Side-chain choices in a minibinder against a pyrophosphokinase

How can a small protein cover exposed hydrocarbon while also satisfying the backbone groups and charges around it? That is the problem at this site on bacterial 2-amino-4-hydroxy-6-hydroxymethyldihydropteridine pyrophosphokinase, where leucines, isoleucines and prolines lie among acidic and basic residues.

Target sequence: MISSGSIPRSRVYIGLGGNLPSVYGDPRHTLQAAIHGLEEMGRLAACSSFYETAPVDLEAQPSFINAVAALDTTLPPELLLRMLLALEIRFGRDRAGTPPKGPRVLDLDLLLYGDLILSQEDLHVPHPQLARRRFVLAPLAEIAPELRHPVLDLTIAELLSALPDVGPNRRDAVRRL

Starting binder, 70 residues: RSEKNLMRIRRGKNKLTYLKDPETGEWTLIEERPLTEAEIDSVVRTYLENVGMLSEVSPEEYERLMSKFR

A model of the two together, with the target as the first chain:
């Protein structure tokens, strides 16, 4: 009954973002559809509100809508990442035509996979940018404020509080919708 | 087996190594042991480098991070 050698069932956290419409409608409707798509990968345990954020590097593009979802899954991290990439493609991601950090229909990021620390060529958990991104930490803190970062040993709430103070008109400000 | 069939992860204070069966795609745990001091240093340093924080942490804070894995 118990598989002592298999990767155990884990709570994982997926960042979602986008600032272009899709066949599902505006970015909010697009993210809603993407969240339902995540159910192919596991059981949806929680989902944050949507947040509006300013784009980081290309100021002329539309604002992003961001969210975080929690899944319970038995998929190994490598397969989970492949399925996330496949979902992005189904939503029309054009990697060749989009400048780096430019507008896109859907980004899916693997933020955390339980308390695992894994660093391979294209697969990193915890996500390297997690602790520096208000548009990730704010929605993650909504659904999991007491979750501890496996390397930094701070809660998500503490990481969010440690970011530089921002006003509502700052470049990296976020607004809960 | 080849390196593509191995996955090395850290969980808590341990290093875990999984081997992928190339025919079934299933991962099986083949080793679980405590991290060595060098491996702890690599985990902490690599993460801090990846996020651009290595030069910002004091030696005391670095040692506190190291201690979480001991």
């Amino acid at each position: 009954m118990i598989s002592s050698g298999s990767i155990p069932r884990s709570r994982v956290y997926i960042g979602l973002g986008g600032n272009l419409p899709s066949v599902y409608g505006d970015p909010r409707h697009t993210l809603q559809a993407a969240i339902h798509g995540l159910e192919e990968m596991g059981r949806l345990a929680a989902c944050s509100s949507f947040y509006e954020t300013a784009p980081v590097d290309l100021e002329a593009q539309p604002s992003f809508i961001n969210a975080v979802a929690a899944l319970d899954t038995t998929l190994p991290p490598e397969l989970l990442l492949r399925m996330l990439l496949a979902l992005e493609i189904r939503f029309g991601r054009d990697r060749a035509g989009t400048p780096p950090k430019g507008p896109r229909v859907l980004d899916l990021d693997l933020l955390l996979y339980g308390d695992l620390i894994l660093s391979q060529e294209d697969l990193h958990v915890p996500h390297p940018q997690l602790a520096r991104r208000r548009f990730v930490l704010a929605p993650l803190a909504e659904i999991a404020p007491e979750l501890r970062h496996p390397v930094l040993d701070l809660t998500i709430a503490e990481l969010l509080s440690a970011l530089p103070d921002v006003g509502p008109n700052r470049r990296d400000a976020v607004r809960r919708l | 087996r080849s390196e593509k069939n191995l996955m090395r992860i850290r969980r808590g204070k341990n290093k875990l190594t999984y081997l992928k069966d190339p025919e079934t795609g299933e991962w099986t745990l083949i080793e679980e042991r405590p991290l060595t001091e060098a491996e702890i240093d690599s985990v902490v340093r690599t993460y801090l480098e990846n996020v651009g924080m290595l030069s910002e942490v004091s030696p005391e804070e670095y040692e506190r991070l190291m201690s979480k894995f001991r």

All structures and changes in binding described here come from computation, not measurement. Each variant is a mutation of the binder, made in the current lead (the best design so far) and compared with it.

1. What does I9→V do in the binder's first strand, where isoleucine rests on target L116 and L118? Prediction: The variant is expected to bind better and becomes the current lead. Valine touches the same leucines, and binder G52 gains a backbone hydrogen bond to target R132. The shorter side chain may fit more comfortably while still suiting a strand.

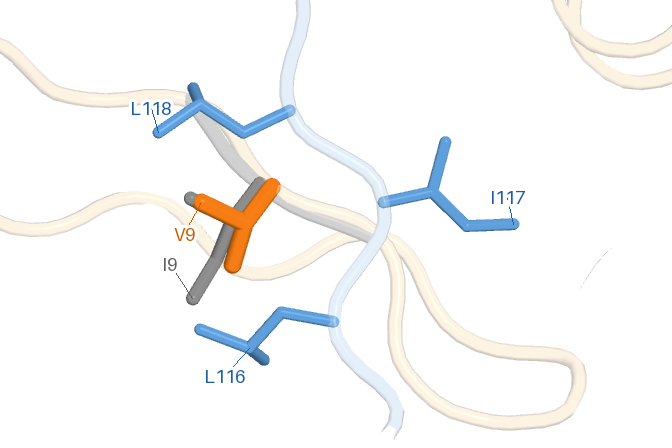
I9→V beside target L116, I117 and L118, with the old side chain gray, the new one orange and target residues blue. Here and below, any dashes link polar atoms that lie close in one sampled model; the description keeps to bonds found in a majority of the models.

2. How does V9→L fare, replacing the valine that lies against target L116 and L118? Prediction: It is inferior by the score, so V9 stays. Leucine reaches the same partners, so contacts alone do not explain this. Of the three residues tried, only valine combines small size with strand-favoring branching at the beta carbon, which may be its advantage.

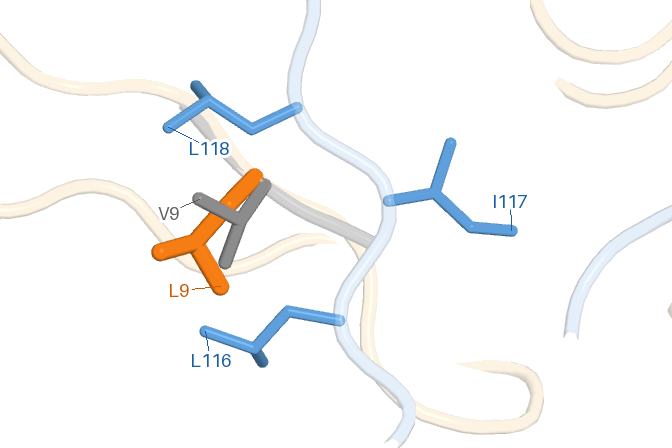
V9→L beside target L116, I117 and L118.

3. Binder T28, in the third strand, only grazes target G5; what follows from T28→L? Prediction: The mutation is predicted to destabilize the complex and is dropped. Leucine makes equally little contact, so it may add greasy surface without burying it.

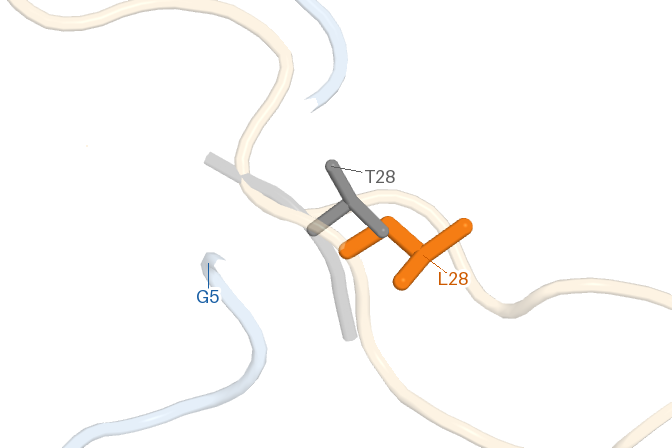
T28→L near target G5.

4. What about V51→A in the first helix, where valine touches target P128 and its backbone hydrogen-bonds to target R132? Prediction: Alanine is predicted to stabilize the complex and is carried forward. It keeps the P128 contact but loses the hydrogen bond, while binder Y47 gains contact with target P126 and P128, and binder N50 with P128. Less bulk probably lets the helix settle against this loop.

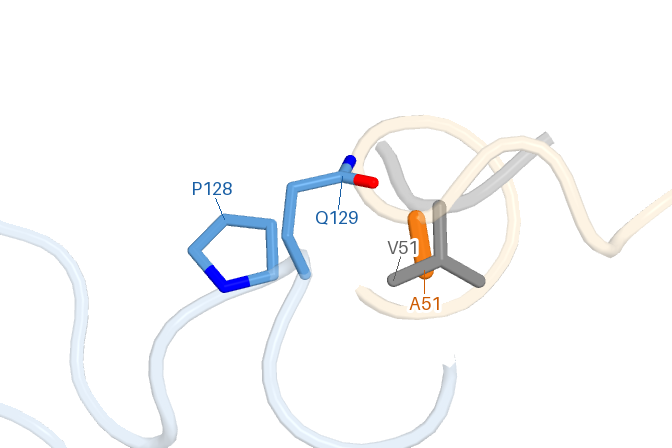
V51→A with target P128 and Q129.

5. Does K68→R matter in the second helix, where lysine lies against target D153 in a salt bridge? Prediction: The score is about level, and K68 stays. Arginine preserves both the contact and the bridge, suggesting that either positive side chain serves.

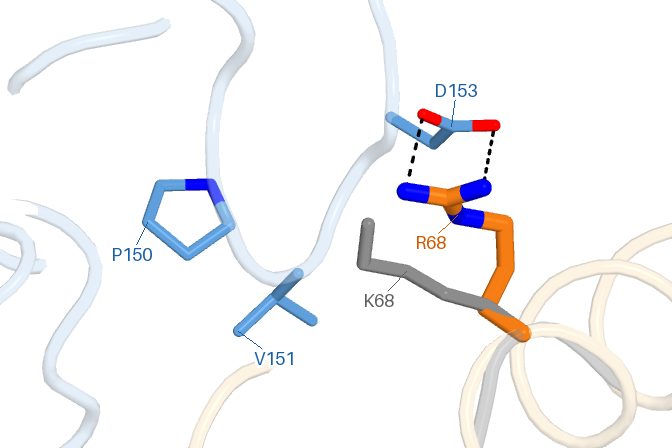
K68→R with target P150, V151 and D153.

6. Binder Y47, in the first helix, touches target P126, P128, H149, V151 and L152 and hydrogen-bonds to H149; what does Y47→L do? Prediction: This variant is predicted to bind worse and is set aside. Leucine loses the prolines and the hydrogen bond, and binder A51 parts from target P128. A branched aliphatic group may span these loops less well than a flat ring.

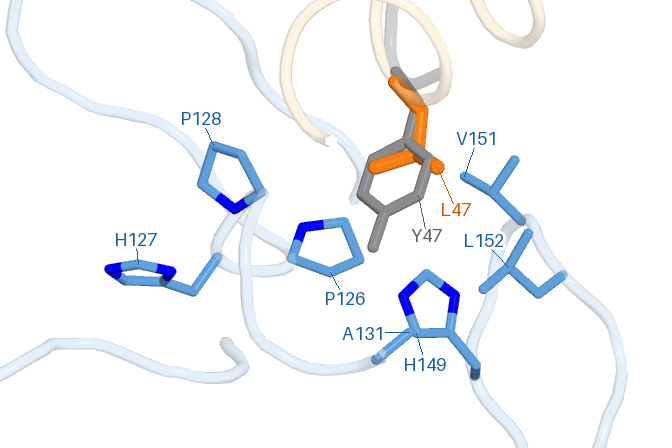
Y47→L among target P126, P128, H149, V151 and L152.

7. What happens with R11→P, at a first-strand position that meets target D115 and L116? Prediction: Proline is predicted to destabilize the complex, so R11 remains. It retains only D115, and binder M7 loses target I7, P77 and L118. New links form, a salt bridge from binder R8 to target E78 and a backbone hydrogen bond from binder V9 to target I117. Proline's constrained backbone and missing amide hydrogen probably shift the strand into a poorer arrangement.

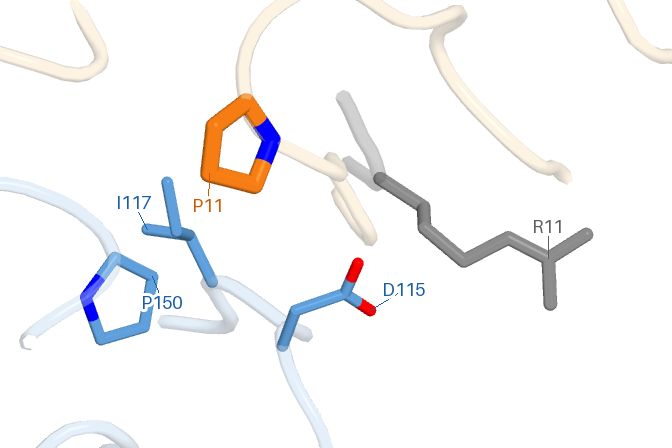
R11→P with target D115, I117 and P150, the old binder laid onto the new pose.

8. How does T28→S compare, trimming the threonine that skims target G5? Prediction: Computed binding is essentially unchanged, and T28 is kept. Serine also hardly reaches G5. Together with the leucine result, this suggests a preference for small polar residues here.

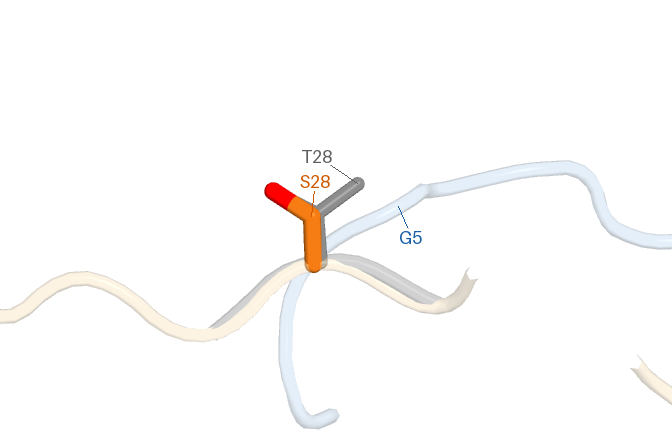
T28→S near target G5.

9. Binder R10, in the first strand, leans on target I117 and pairs with it backbone to backbone; what comes of R10→V? Prediction: The variant is superior by the score and becomes the current lead. Both interactions persist, although binder M7 loses target L118. No added contact explains the gain, but valine's preference for strands may steady the pairing, and its hydrocarbon suits a neighboring isoleucine.

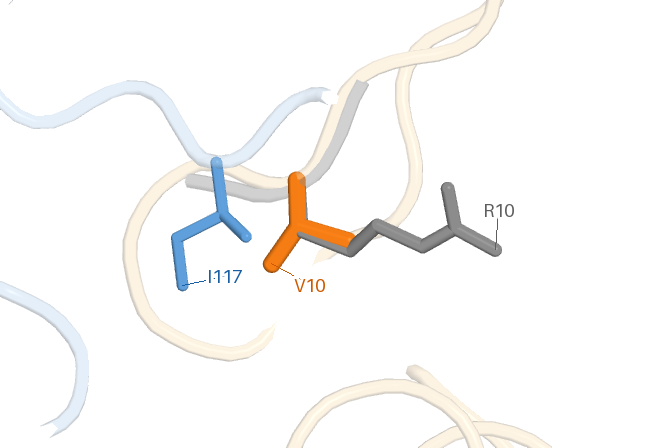
R10→V beside target I117.

10. What does Y47→H do to the tyrosine that joins target P126 and P128 with H149, V151 and L152? Prediction: The two designs score about alike, and Y47 stays. Histidine touches P126, H149 and V151 but gives up P128, L152 and the hydrogen bond to H149. Given the leucine result, the ring seems to matter more than that bond.

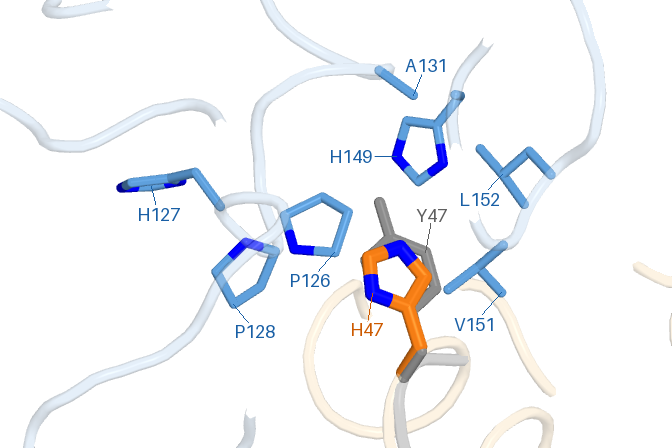
Y47→H among target P126, P128, H149, V151 and L152.

11. Binder I30, in the third strand, has no lasting contact with the target; what is the effect of I30→V? Prediction: Modelled binding is much the same, and the mutation is not adopted. Valine also stays clear of the target, so the lost methyl group probably has no interface role.

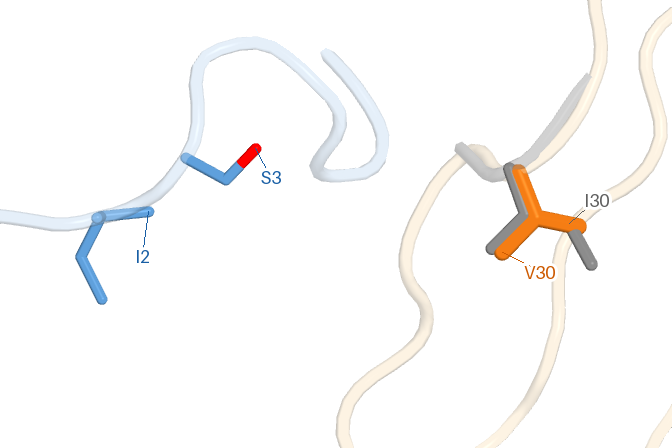
I30→V near target I2 and S3.

12. And I30→Y, which puts a large ring in place of that unengaged isoleucine? Prediction: The score is comparable, leaving I30 in place. Tyrosine finds no stable partner, and elsewhere binder M53 loses target L152. Extra size alone apparently cannot bring this position into the interface.

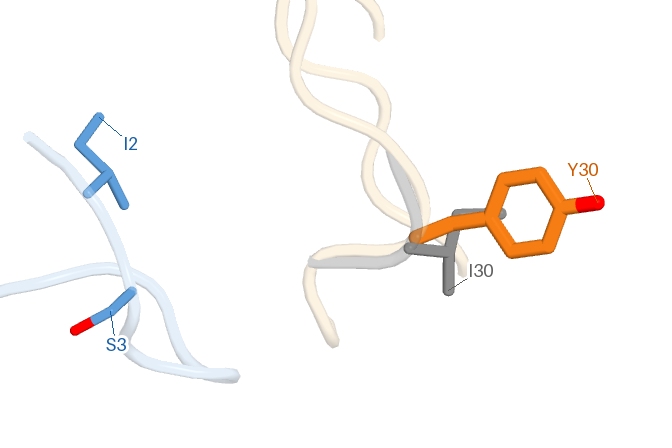
I30→Y near target I2 and S3.

13. What results from M53→E, where a binder loop methionine lies against target R132 and L152? Prediction: The complex is predicted to be about as stable, and M53 is retained. Glutamate forms a salt bridge with R132 but leaves L152, while binder E56 loses its own bridge to R132. Among other shifts, the backbone of binder A51 bonds to R132 and binder Y47 loses target P126. The gains and losses may simply cancel.

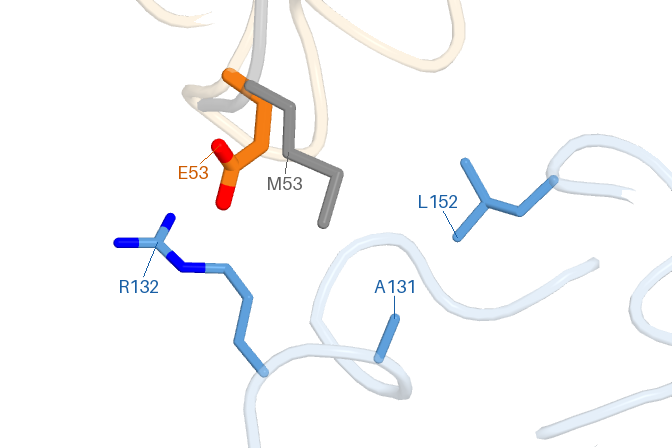
M53→E with target A131, R132 and L152.

14. Binder L29, in the third strand, touches target G5 and shares a backbone hydrogen bond with it; how does L29→K fare? Prediction: It roughly ties with the current lead and is not kept. The bond survives without the packing, while binder M7 regains target L118 and binder K20 forms a salt bridge with target E78. This position probably contributes mainly through its backbone.

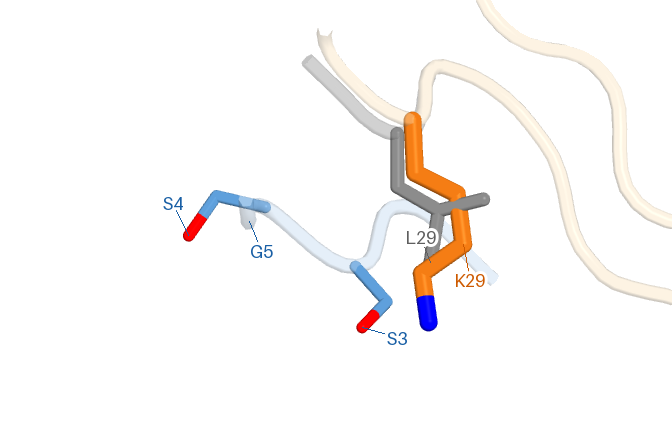
L29→K beside target S3, S4 and G5.

15. What if G52→Q adds a side chain to a loop glycine that just brushes target R132? Prediction: Computed binding scarcely moves, so G52 stays. Glutamine makes only glancing contact with target Q129 and R132, probably too little to matter.

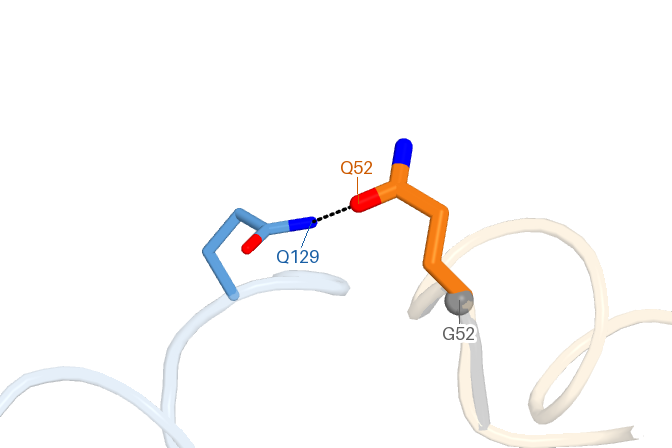
G52→Q near target Q129.

16. Does Y62→F change anything at a second-helix position with no persistent target partner? Prediction: It is neutral by the score, and Y62 remains. Phenylalanine likewise stays off the target, suggesting that the hydroxyl is dispensable. Elsewhere, binder M7 meets target L118 and the backbone of binder G52 bonds to target R132, without evident benefit.

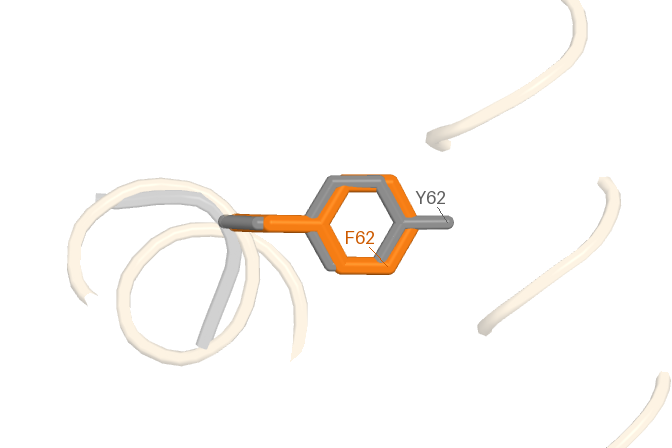
Y62→F, with no target residue close enough to be drawn.

17. Binder N50, in the first helix, rests on target P128 and hydrogen-bonds through its backbone to target Q129; what does N50→V do? Prediction: The variant is expected to bind about equally well and is not taken forward. Valine keeps P128 but loses the Q129 bond, and binder M53 leaves target R132. Hydrogen bonds appear from binder Y47 to the backbone of target H127, and from the backbones of binder A51 and G52 to R132. This looks like an even exchange.

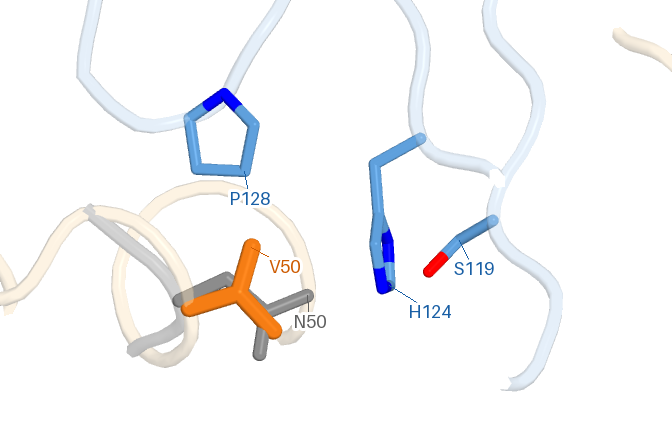
N50→V with target S119, H124 and P128.

The best design overall carries I9→V, V51→A and R10→V. It is far superior to the start by the score, and its interface is predicted with confidence.

Final sequence: RSEKNLMRVVRGKNKLTYLKDPETGEWTLIEERPLTEAEIDSVVRTYLENAGMLSEVSPEEYERLMSKFR

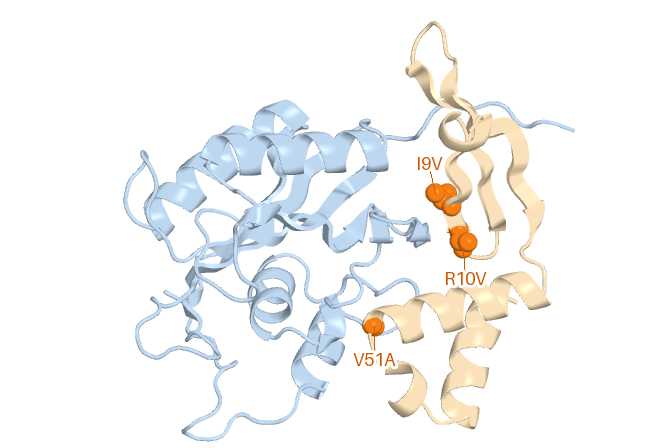
The whole final complex, with the target pale blue, the binder pale orange and side chains that differ from the start as orange spheres.

What does this target want from a binder? The predictions favor a strand paired with the backbone of target I117, with compact, beta-branched valines at binder positions 9 and 10 covering target L116 to L118. They also favor a ring at binder position 47, tyrosine or histidine, between the target's P126 and H149 loops, and a small alanine at binder position 51 against target P128.

Around this core, either lysine or arginine at binder position 68 pairs with target D153, and the backbone at binder position 29 holds target G5. Binder M7, Y18 and W27 cover target I7, binder V43 and F69 meet target I117, and binder L65 meets target L152, though no variant tests these. The predictions disfavor proline at binder position 11 and leucine at positions 9, 28 and 47, and they show no gain from the mutations tried at the fringe of the interface.